Sequence changes in a nanobody against an NTP-binding protein from Gammaproteobacteria

Target, an NTP-binding protein from Gammaproteobacteria, numbered sequentially as shown: MNGQFRAFEVRRNDPQTIAVVGDIDVHSVLLARREGEALLCEMEKACEVDLIDLGQAGSVVMSMLLCWMRLANAKSVELSIVNAPQRFSELCRASGLDRVLFGKRR

Starting nanobody (VHH), numbered the same way and serving as the first lead: QVQLQESGGGLVQPGGSLRLSCAASGSIYSILRMGWYRQTPGNQRELVATINSEGRADYADSLKGRFTISRENAENTVYLQMNSLKPEDTAIYYCKYVIINTLGNTRLYWGQGTQVTVSS

A model of the two together, with the target as the first chain:
């Protein structure tokens, strides 16, 4: 029986912001990724991915964000990841992905 | 640690003009994007204009030609010049900044909002 609550939400907060809320793991990441891709396909010019309310997240969330960055690039949408929690930023850095995900400009 | 200060709103007659300002202060390393959005009660915020770090401006299609976004880099300030104002432009206007702070973290900030009222 499977009346389990979703532990995450991916939603549009304003015309150019996608919020990622709650916990995403290996069992939920595909759904979360697809929901974000649907929103991103409706966006033009720029998009902020706001992680202020991101909960527990591992390497699969990094992979999801990379997929969104590739889609945004294909659509010529400037995507920026904002408000990443320190715990997630540290995980990204430990995985060698902080430069790719957070857009360090020279 | 970053604070936004909006100003310039108020009451104006149709056909009039207003200039909104939003200054950012605090621990700022660089500003990636600035923008203006507006909201009426019971509705979602809508885009008005954005300007990126290279100075490229983008506008909502319905507002092209009447509104101009600009930035003053030395003062970390974004402006919205609003001309030929109509009653439909009545809304709370919010500035939004996307900033890299001095710790290297990318953050999104919203202003508190400033009311613009256009009434005949």
């Amino acid at each position: 029986m499977n009346g389990q609550f979703r532990a995450f939400e991916v939603r549009r907060n304003d015309p150019q912001t996608i919020a990622v809320v709650g916990d995403i793991d290996v069992h939920s990441v595909l759904l979360a990724r697809r929901e974000g891709e649907a929103l991103l396909c409706e966006m033009e010019k720029a998009c902020e991915v706001d992680l202020i309310d991101l909960g527990q997240a591992g390497s699969v969330v990094m992979s999801m964000l990379l997929c969104w960055m590739r889609l945004a690039n294909a659509k010529s949408v400037e995507l920026s990841i904002v408000n990443a929690p320190q715990r997630f930023s540290e995980l990204c850095r430990a995985s060698g992905l902080d430069r790719v995900l957070f857009g360090k400009r020279r | 640690q970053v604070q936004l200060q909006e100003s310039g709103g108020g009451l104006v007659q149709p056909g009039g003009s207003l200039r909104l300002s939003c200054a950012a202060s605090g621990s700022i390393y660089s500003i990636l994007r600035m923008g203006w959005y507006r909201q009426t009660p019971g509705n979602q915020r809508e885009l008005v204009a954005t300007i990126n770090s290279e100075g490229r401006a983008d506008y909502a299609d319905s507002l092209k030609g009447r509104f101009t976004i600009s930035r003053e880099n030395a003062e970390n300030t974004v402006y919205l010049q609003m001309n030929s104002l109509k009653p439909e432009d009545t809304a709370i206007y919010y500035c939004k900044y996307v900033i890299i702070n001095t710790l290297g973290n990318t953050r999104l900030y919203w202003g508190q909002g400033t009311q613009v009222t256009v009434s005949s």

The structures and binding outcomes below are all computed; no laboratory affinity measurement supports them.

1. The first replacement is p.Ala57Leu, in CDR2 of the binder. Ala57 has no steady contact with the target. The predicted binding verdict for p.Ala57Leu is improved, and the replacement is carried forward. Leu57 itself only grazes the target's Lys45. Elsewhere, binder Leu47 now packs against Pro15, Asn52 hydrogen-bonds to Glu78, and Ile100 packs against Lys104. The larger nonpolar side chain may help indirectly, since most of the new contacts lie away from it.

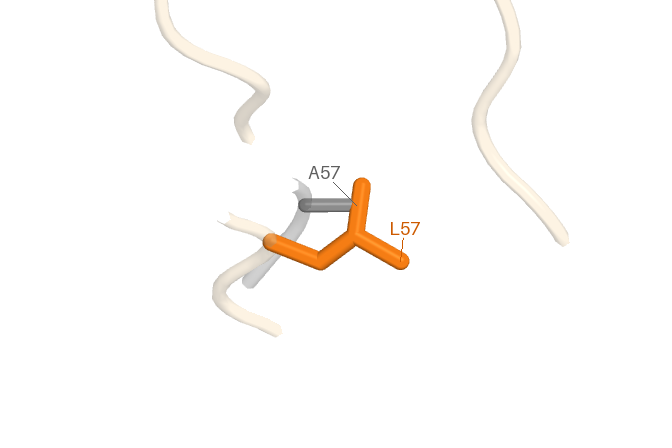
Close-up of p.Ala57Leu, with the old side chain in gray, the new one in orange and target residues in blue; no target residue is close enough to be drawn. In every panel, a dashed line is a polar contact in that particular model; the text follows the consensus of the predictions, so the two can differ.

2. This step combines p.Val98Arg/Arg107Tyr, both in CDR3. In the current lead, Val98 packs against the target's Glu48 and Arg107 against its Asn83. The pair is predicted to hurt binding, by a large margin, and the current lead stays. The model does not settle on a reliable pose, so no new contacts can be described. Opposite charges might have favored Arg98 near Glu48; one possible reason that they do not is the much greater bulk of arginine. The two effects cannot be separated.

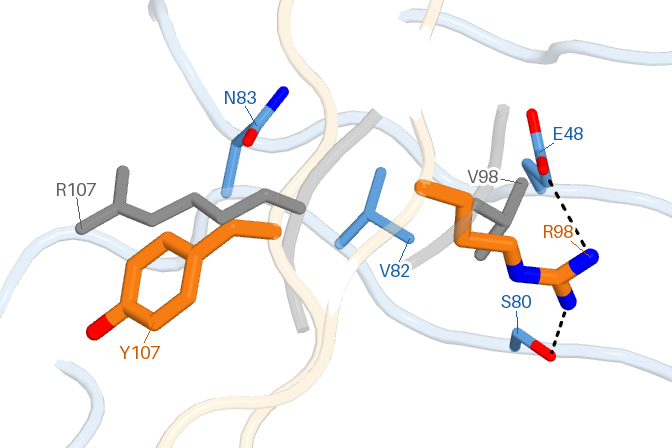
Close-up of p.Val98Arg/Arg107Tyr with the target's Glu48, Ser80, Val82 and Asn83.

3. The next pair is p.Tyr29Gln/Arg107His. Tyr29, in CDR1, has no steady contact, while Arg107 packs against Asn83. Evaluated together, they give a binder predicted to bind more weakly than the current lead, which is kept. Gln29 also makes no steady contact, and His107 hydrogen-bonds to Asn83. However, Leu47 loses its packing on Pro15, Ile100 on Lys104, and Thr106 on Val82. This lost packing may outweigh the polar contact gained, though neither replacement can be singled out.

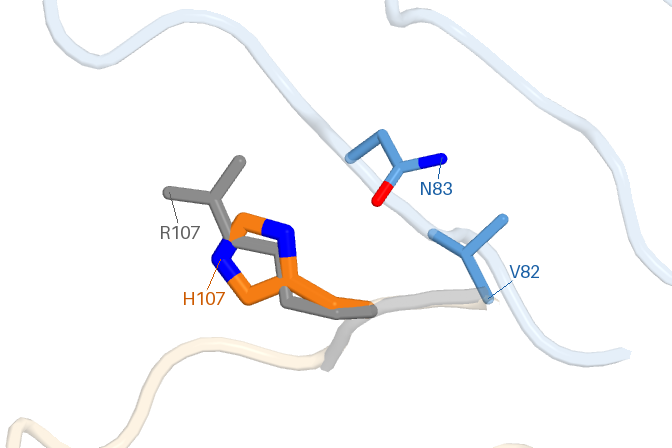
Close-up of p.Arg107His with the target's Val82 and Asn83.

4. Here p.Thr106Val is tested alone in CDR3. Thr106 packs against the target's Val82, and its backbone hydrogen-bonds to the backbone of Asn83. The predicted binding verdict for p.Thr106Val is worsened, and severely so; the current lead stays. There is no dependable pose from which to read new contacts. Valine is close to threonine in size but lacks the hydroxyl group, so a need for polarity is a plausible reason. The earlier contacts do not show what that hydroxyl does.

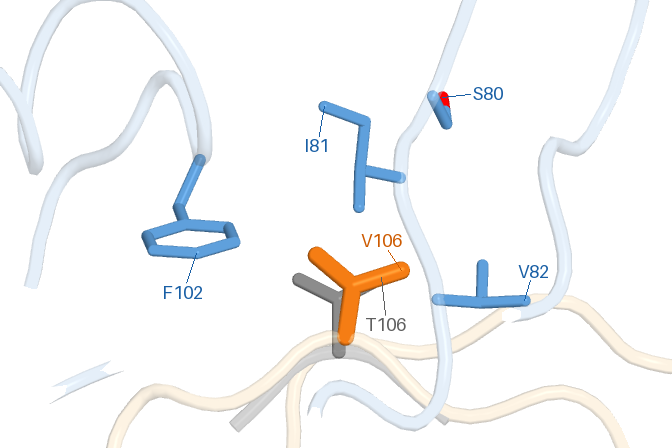
Close-up of p.Thr106Val, laid onto the earlier design's pose, with the target's Ser80, Ile81, Val82 and Phe102.

5. The same CDR3 position changes again in p.Tyr29Arg/Thr106Met. Tyr29 still has no steady contact; Thr106 has the packing and backbone hydrogen bond described above. The combination is predicted to hurt binding badly, so it is not carried forward. Again the modelled pose is too uncertain to interpret. Methionine, like valine, lacks the hydroxyl, which fits the same tentative explanation, but Arg29 may also contribute.

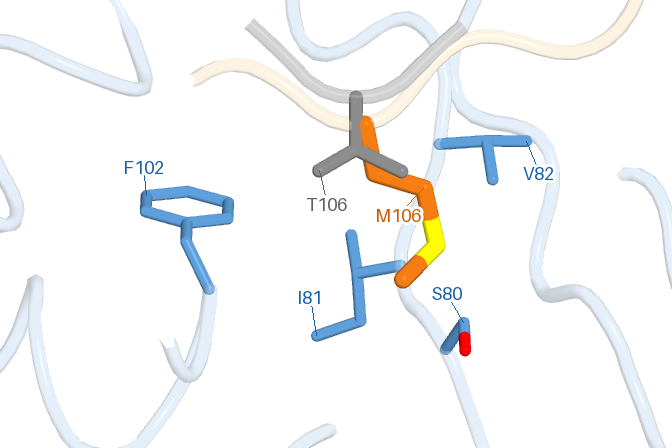
Close-up of p.Thr106Met, laid onto the earlier design's pose, with the target's Ser80, Ile81, Val82 and Phe102.

6. This step makes p.Arg33Asn/Leu57Phe. Arg33, in CDR1, hydrogen-bonds to the target's Gln16, packs against Ala46 and forms a salt bridge with Glu48. Leu57 only grazes Lys45. Evaluated as a pair, they give a binder predicted to bind far more weakly than the current lead, which remains in place. Asn33 keeps only a marginal contact with Glu48, and Phe57 has no steady contact. The hydrogen bonds from Asn52 to Glu78 and from Lys96 to Thr17 also disappear. Loss of the positive charge facing Glu48 is a likely contributor, with the share of Phe57 unresolved.

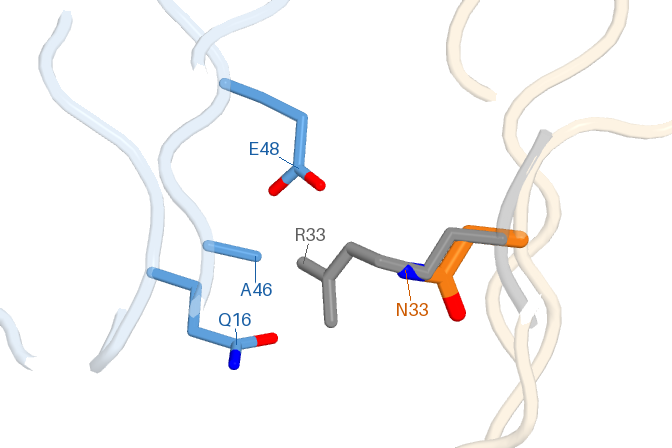
Close-up of p.Arg33Asn with the target's Gln16, Ala46 and Glu48.

7. The replacements are p.Asp58Glu/Asn105Tyr. Asp58, in CDR2, hydrogen-bonds to Gln16, and both packs against and forms a salt bridge with Lys45. Asn105, in CDR3, has no steady contact. The predicted binding verdict for this pair is improved, and both replacements enter the current lead. Glu58 keeps the hydrogen bond to Gln16 and the packing on Lys45, but loses the salt bridge and sits near the like-charged Glu44. Tyr105 just reaches Ser89, while Thr106 no longer packs against Val82. These contacts do not explain the gain, and neither replacement can claim it.

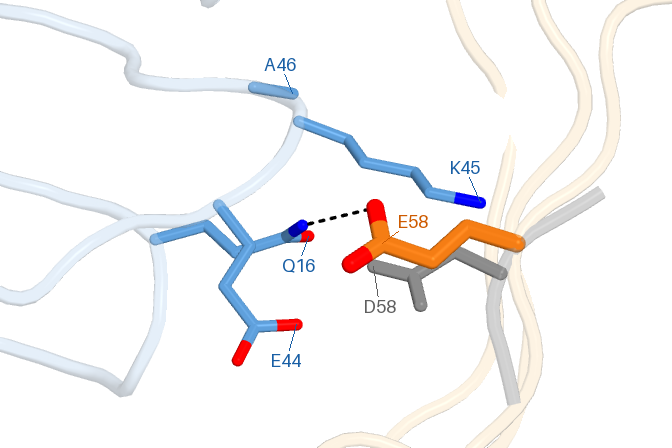
Close-up of p.Asp58Glu with the target's Gln16, Glu44, Lys45 and Ala46.

8. A single CDR2 replacement follows, p.Asn52Ala. Asn52 hydrogen-bonds to the target's Glu78. The change is predicted to hurt binding, and the current lead stays. Ala52 has no steady contact. Binder Glu54 now lies near the like-charged Glu78, while Glu58 is no longer close to Glu44 and Thr106 packs against Val82 again. The simplest inference is that alanine cannot replace the side-chain hydrogen bond to Glu78.

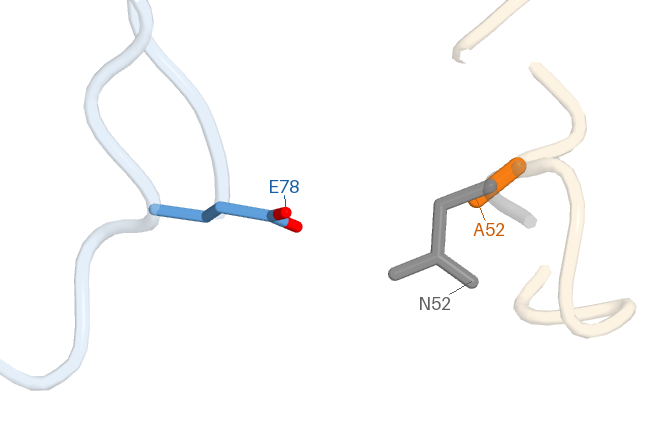
Close-up of p.Asn52Ala with the target's Glu78.

9. This step tests p.Ile100Tyr/Leu108Asn in CDR3. Ile100 has no steady contact in the current lead. Leu108 packs against Glu48 and Val82, and its backbone hydrogen-bonds to Asn83. Evaluated together, the replacements give a binder predicted to bind far more weakly than the current lead, which is retained. Yet contacts are gained: Tyr100 packs against Gly103, Asn108 hydrogen-bonds to Glu48 and Asn83, and Thr106 hydrogen-bonds to the backbone of Phe102. Among the losses are the packing of Leu108 on Val82 and the salt bridge from Lys96 to Asp14. A polar side chain may suit the spot beside Val82 poorly, but Tyr100 could also be responsible.

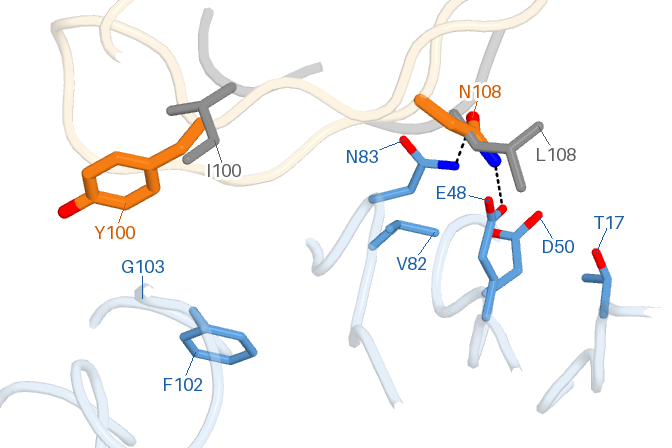
Close-up of p.Ile100Tyr/Leu108Asn with the target's Thr17, Glu48, Asp50, Val82, Asn83, Phe102 and Gly103.

10. Next comes p.Glu58Ser/Ile100Leu. Glu58 hydrogen-bonds to Gln16 and packs against Lys45, with Glu44 nearby; Ile100 has no steady contact. The predicted binding verdict for the pair is worsened, by a large margin, and the current lead is unchanged. Ser58 still packs against Lys45 but loses the hydrogen bond to Gln16, and Leu100 makes no steady contact. Serine is probably too short to do the work of glutamate here, although the pairing leaves some doubt.

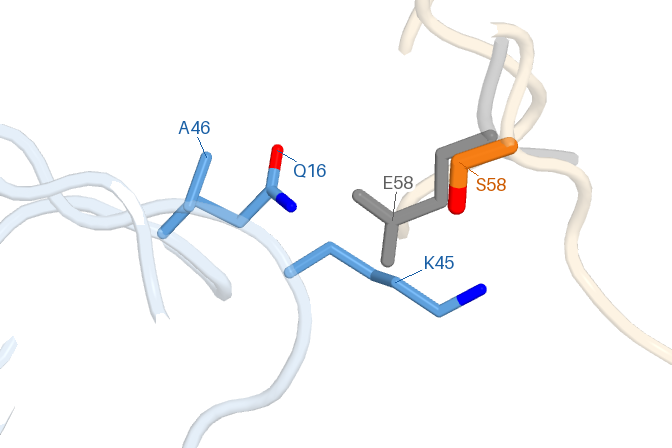
Close-up of p.Glu58Ser with the target's Gln16, Lys45 and Ala46.

11. Two CDR1 residues change in p.Ile31Val/Met34Ser. Neither Ile31 nor Met34 has a steady contact with the target. The pair is predicted to help binding, and both replacements are carried forward. Val31 and Ser34 make no steady contact either; the one gain is that Thr106 packs against Val82 once more. The contacts offer little explanation, and the benefit cannot be assigned to one residue.

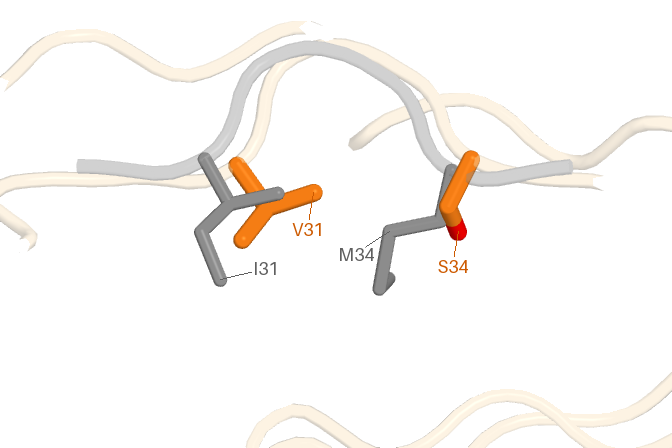
Close-up of p.Ile31Val/Met34Ser; no target residue is close enough to be drawn.

12. The replacements here are p.Tyr29Leu/Arg56Gln, in CDR1 and CDR2. Tyr29 has a marginal contact with the target's Arg106, and Arg56 has equally slight ones with Lys45 and Ser76. Evaluated together, they give a binder predicted to bind about as strongly as the current lead, which is kept. Leu29 and Gln56 have no steady contacts. Probably little changes because the original side chains contribute little.

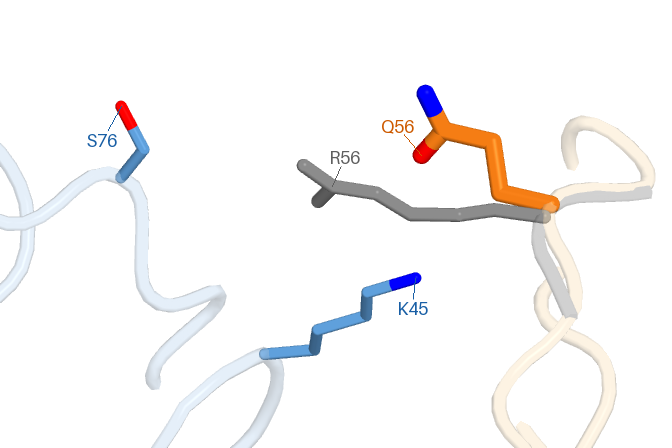
Close-up of p.Arg56Gln with the target's Lys45 and Ser76.

13. This step makes p.Arg33Gly/Arg107Ala. Arg33 contacts Gln16, Ala46 and Glu48 as before, and Arg107 packs against Asn83. The predicted binding verdict for the pair is worsened, severely, and the current lead stays. The model gives no trustworthy placement for the new residues. Glycine removes the charged side chain that faces Glu48, a likely part of the loss, but removing Arg107 may matter too.

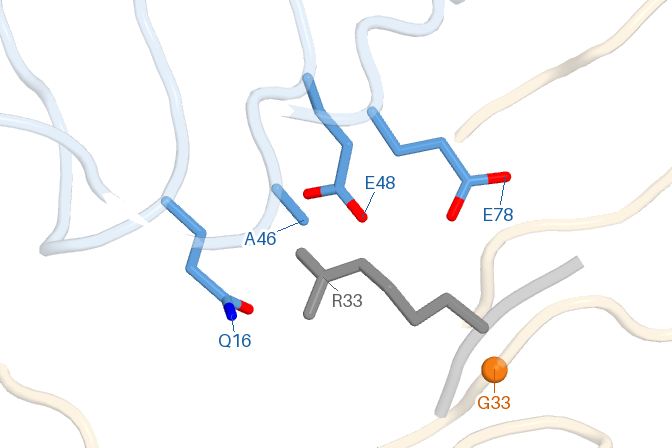
Close-up of p.Arg33Gly with the target's Gln16, Ala46, Glu48 and Glu78.

14. Neighboring CDR2 residues change in p.Leu57Asp/Glu58Leu. The backbone of Leu57 hydrogen-bonds to Lys45, while Glu58 hydrogen-bonds to Gln16 and packs against Lys45. The pair is predicted to hurt binding strongly, and it is not adopted. Asp57 only skims Lys45; Leu58 packs against Lys45 but has no hydrogen bond to Gln16. Leu47 regains packing on Pro15. A leucine side chain cannot form hydrogen bonds, which may explain part of the loss, with Asp57 as a possible second cause.

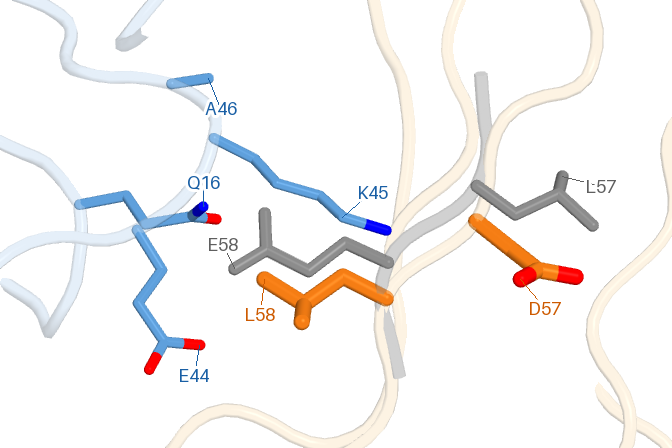
Close-up of p.Leu57Asp/Glu58Leu with the target's Gln16, Glu44, Lys45 and Ala46.

15. The pair p.Tyr29Trp/Leu108Phe enlarges one side chain in CDR1 and one in CDR3. Tyr29 barely reaches Arg106; Leu108 packs against Glu48 and Val82, with its backbone hydrogen-bonded to Asn83. Evaluated together, they give a binder predicted to bind far more weakly than the current lead, which stays. No pose is reliable enough to show new contacts. Phenylalanine is nonpolar like leucine but bulkier, so limited room at 108 is one possibility; Trp29 is not excluded.

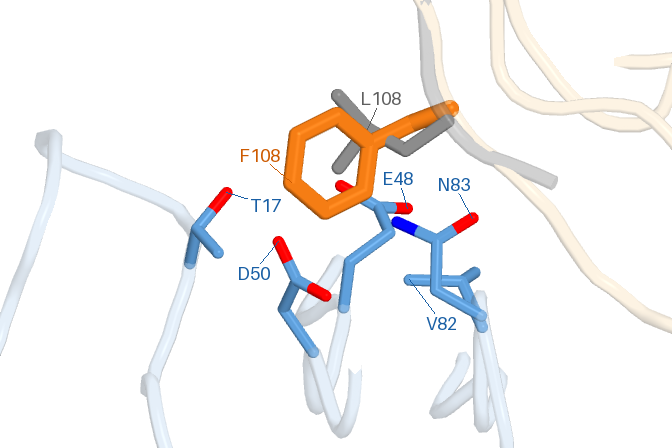
Close-up of p.Leu108Phe, laid onto the earlier design's pose, with the target's Thr17, Glu48, Asp50, Val82 and Asn83.

16. Position 52 returns, alone, as p.Asn52Pro. Asn52 hydrogen-bonds to Glu78. The predicted binding verdict for p.Asn52Pro is worsened, by a large margin, and the current lead is retained. Pro52 has only a faint contact with Glu78, and Glu58 is no longer close to Glu44. Proline, like alanine, cannot supply the side-chain hydrogen bond; its rigid ring may add to the damage.

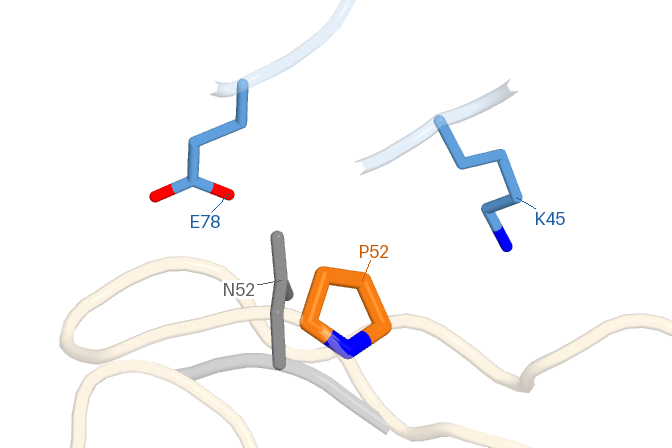
Close-up of p.Asn52Pro with the target's Lys45 and Glu78.

17. This step pairs p.Thr50Ser/Gly104Thr, in CDR2 and CDR3. Thr50 lightly touches the target's Gln16, and Gly104 lightly touches its Lys104. The pair is predicted to hurt binding severely, so the current lead stands. Ser50 keeps its slight contact, and Thr104 has no steady one. The hydrogen bonds from Arg33 to Gln16 and from Lys96 to Thr17 are lost. Any side chain at 104 may disturb a loop that accommodates glycine, but Ser50 is not ruled out.

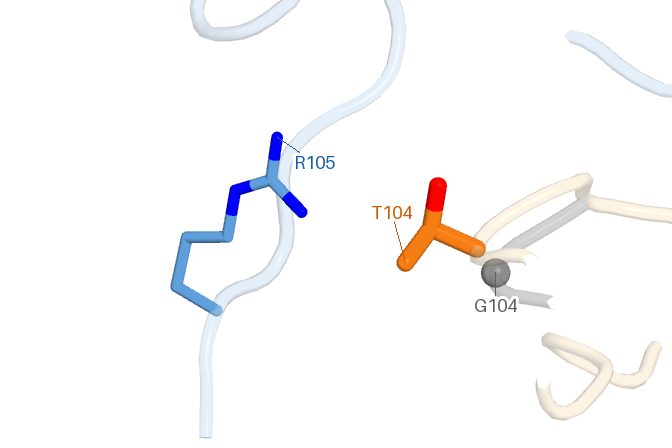
Close-up of p.Gly104Thr with the target's Arg105.

The overall best design carries p.Ile31Val/Met34Ser/Ala57Leu/Asp58Glu/Asn105Tyr and is predicted to bind far more strongly than the starting nanobody: QVQLQESGGGLVQPGGSLRLSCAASGSIYSVLRSGWYRQTPGNQRELVATINSEGRLEYADSLKGRFTISRENAENTVYLQMNSLKPEDTAIYYCKYVIINTLGYTRLYWGQGTQVTVSS

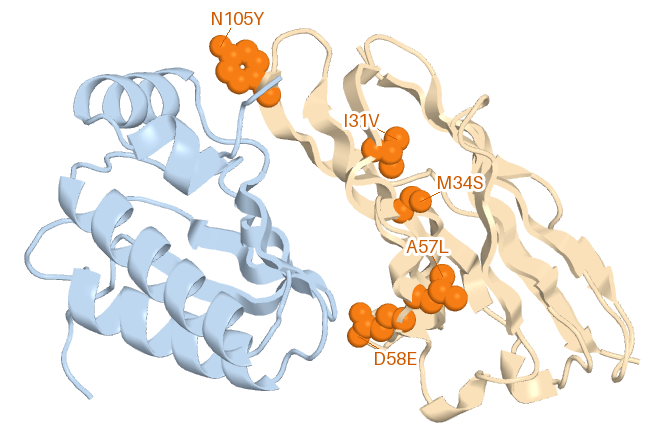
The whole final complex, with the target in pale blue, the binder in pale orange, and the side chains that differ from the start as orange spheres.

What the predictions favor for this target is a polar and charged contact surface with a small nonpolar patch. At binder position 33, they favor a long, positively charged side chain facing Glu48; asparagine and glycine both fare far worse, though always alongside another change. Position 52 wants a side chain able to hydrogen-bond to Glu78, and here the evidence is cleaner: alanine and proline each lose when tested alone. At 58, glutamate keeps contact with Gln16 and Lys45, while serine and leucine accompany large losses.

In CDR3, threonine at 106 is favored over valine, tested alone, and over methionine, tested in a pair. Leucine at 108 suits the nonpolar surface of Val82; polar asparagine and bulkier phenylalanine both appear in much weaker pairs. Arginine at 107 is best kept, since every tested substitute belongs to a losing pair, and so, more tentatively, are Val98 and Gly104. Lys96, which bridges Asp14 and Glu48, is never replaced, so its importance is inferred from contacts alone.

Leucine at 57 improves the prediction on its own, despite slight contact. The gains that include Val31, Ser34 and Tyr105 are real only as predictions for their pairs, and the contacts do not explain them. Overall, the predictions advise against removing the positive charge at 33, the hydrogen-bonding side chain at 52 or the threonine at 106, and suggest that lightly touching positions such as 29 and 56 can tolerate some change.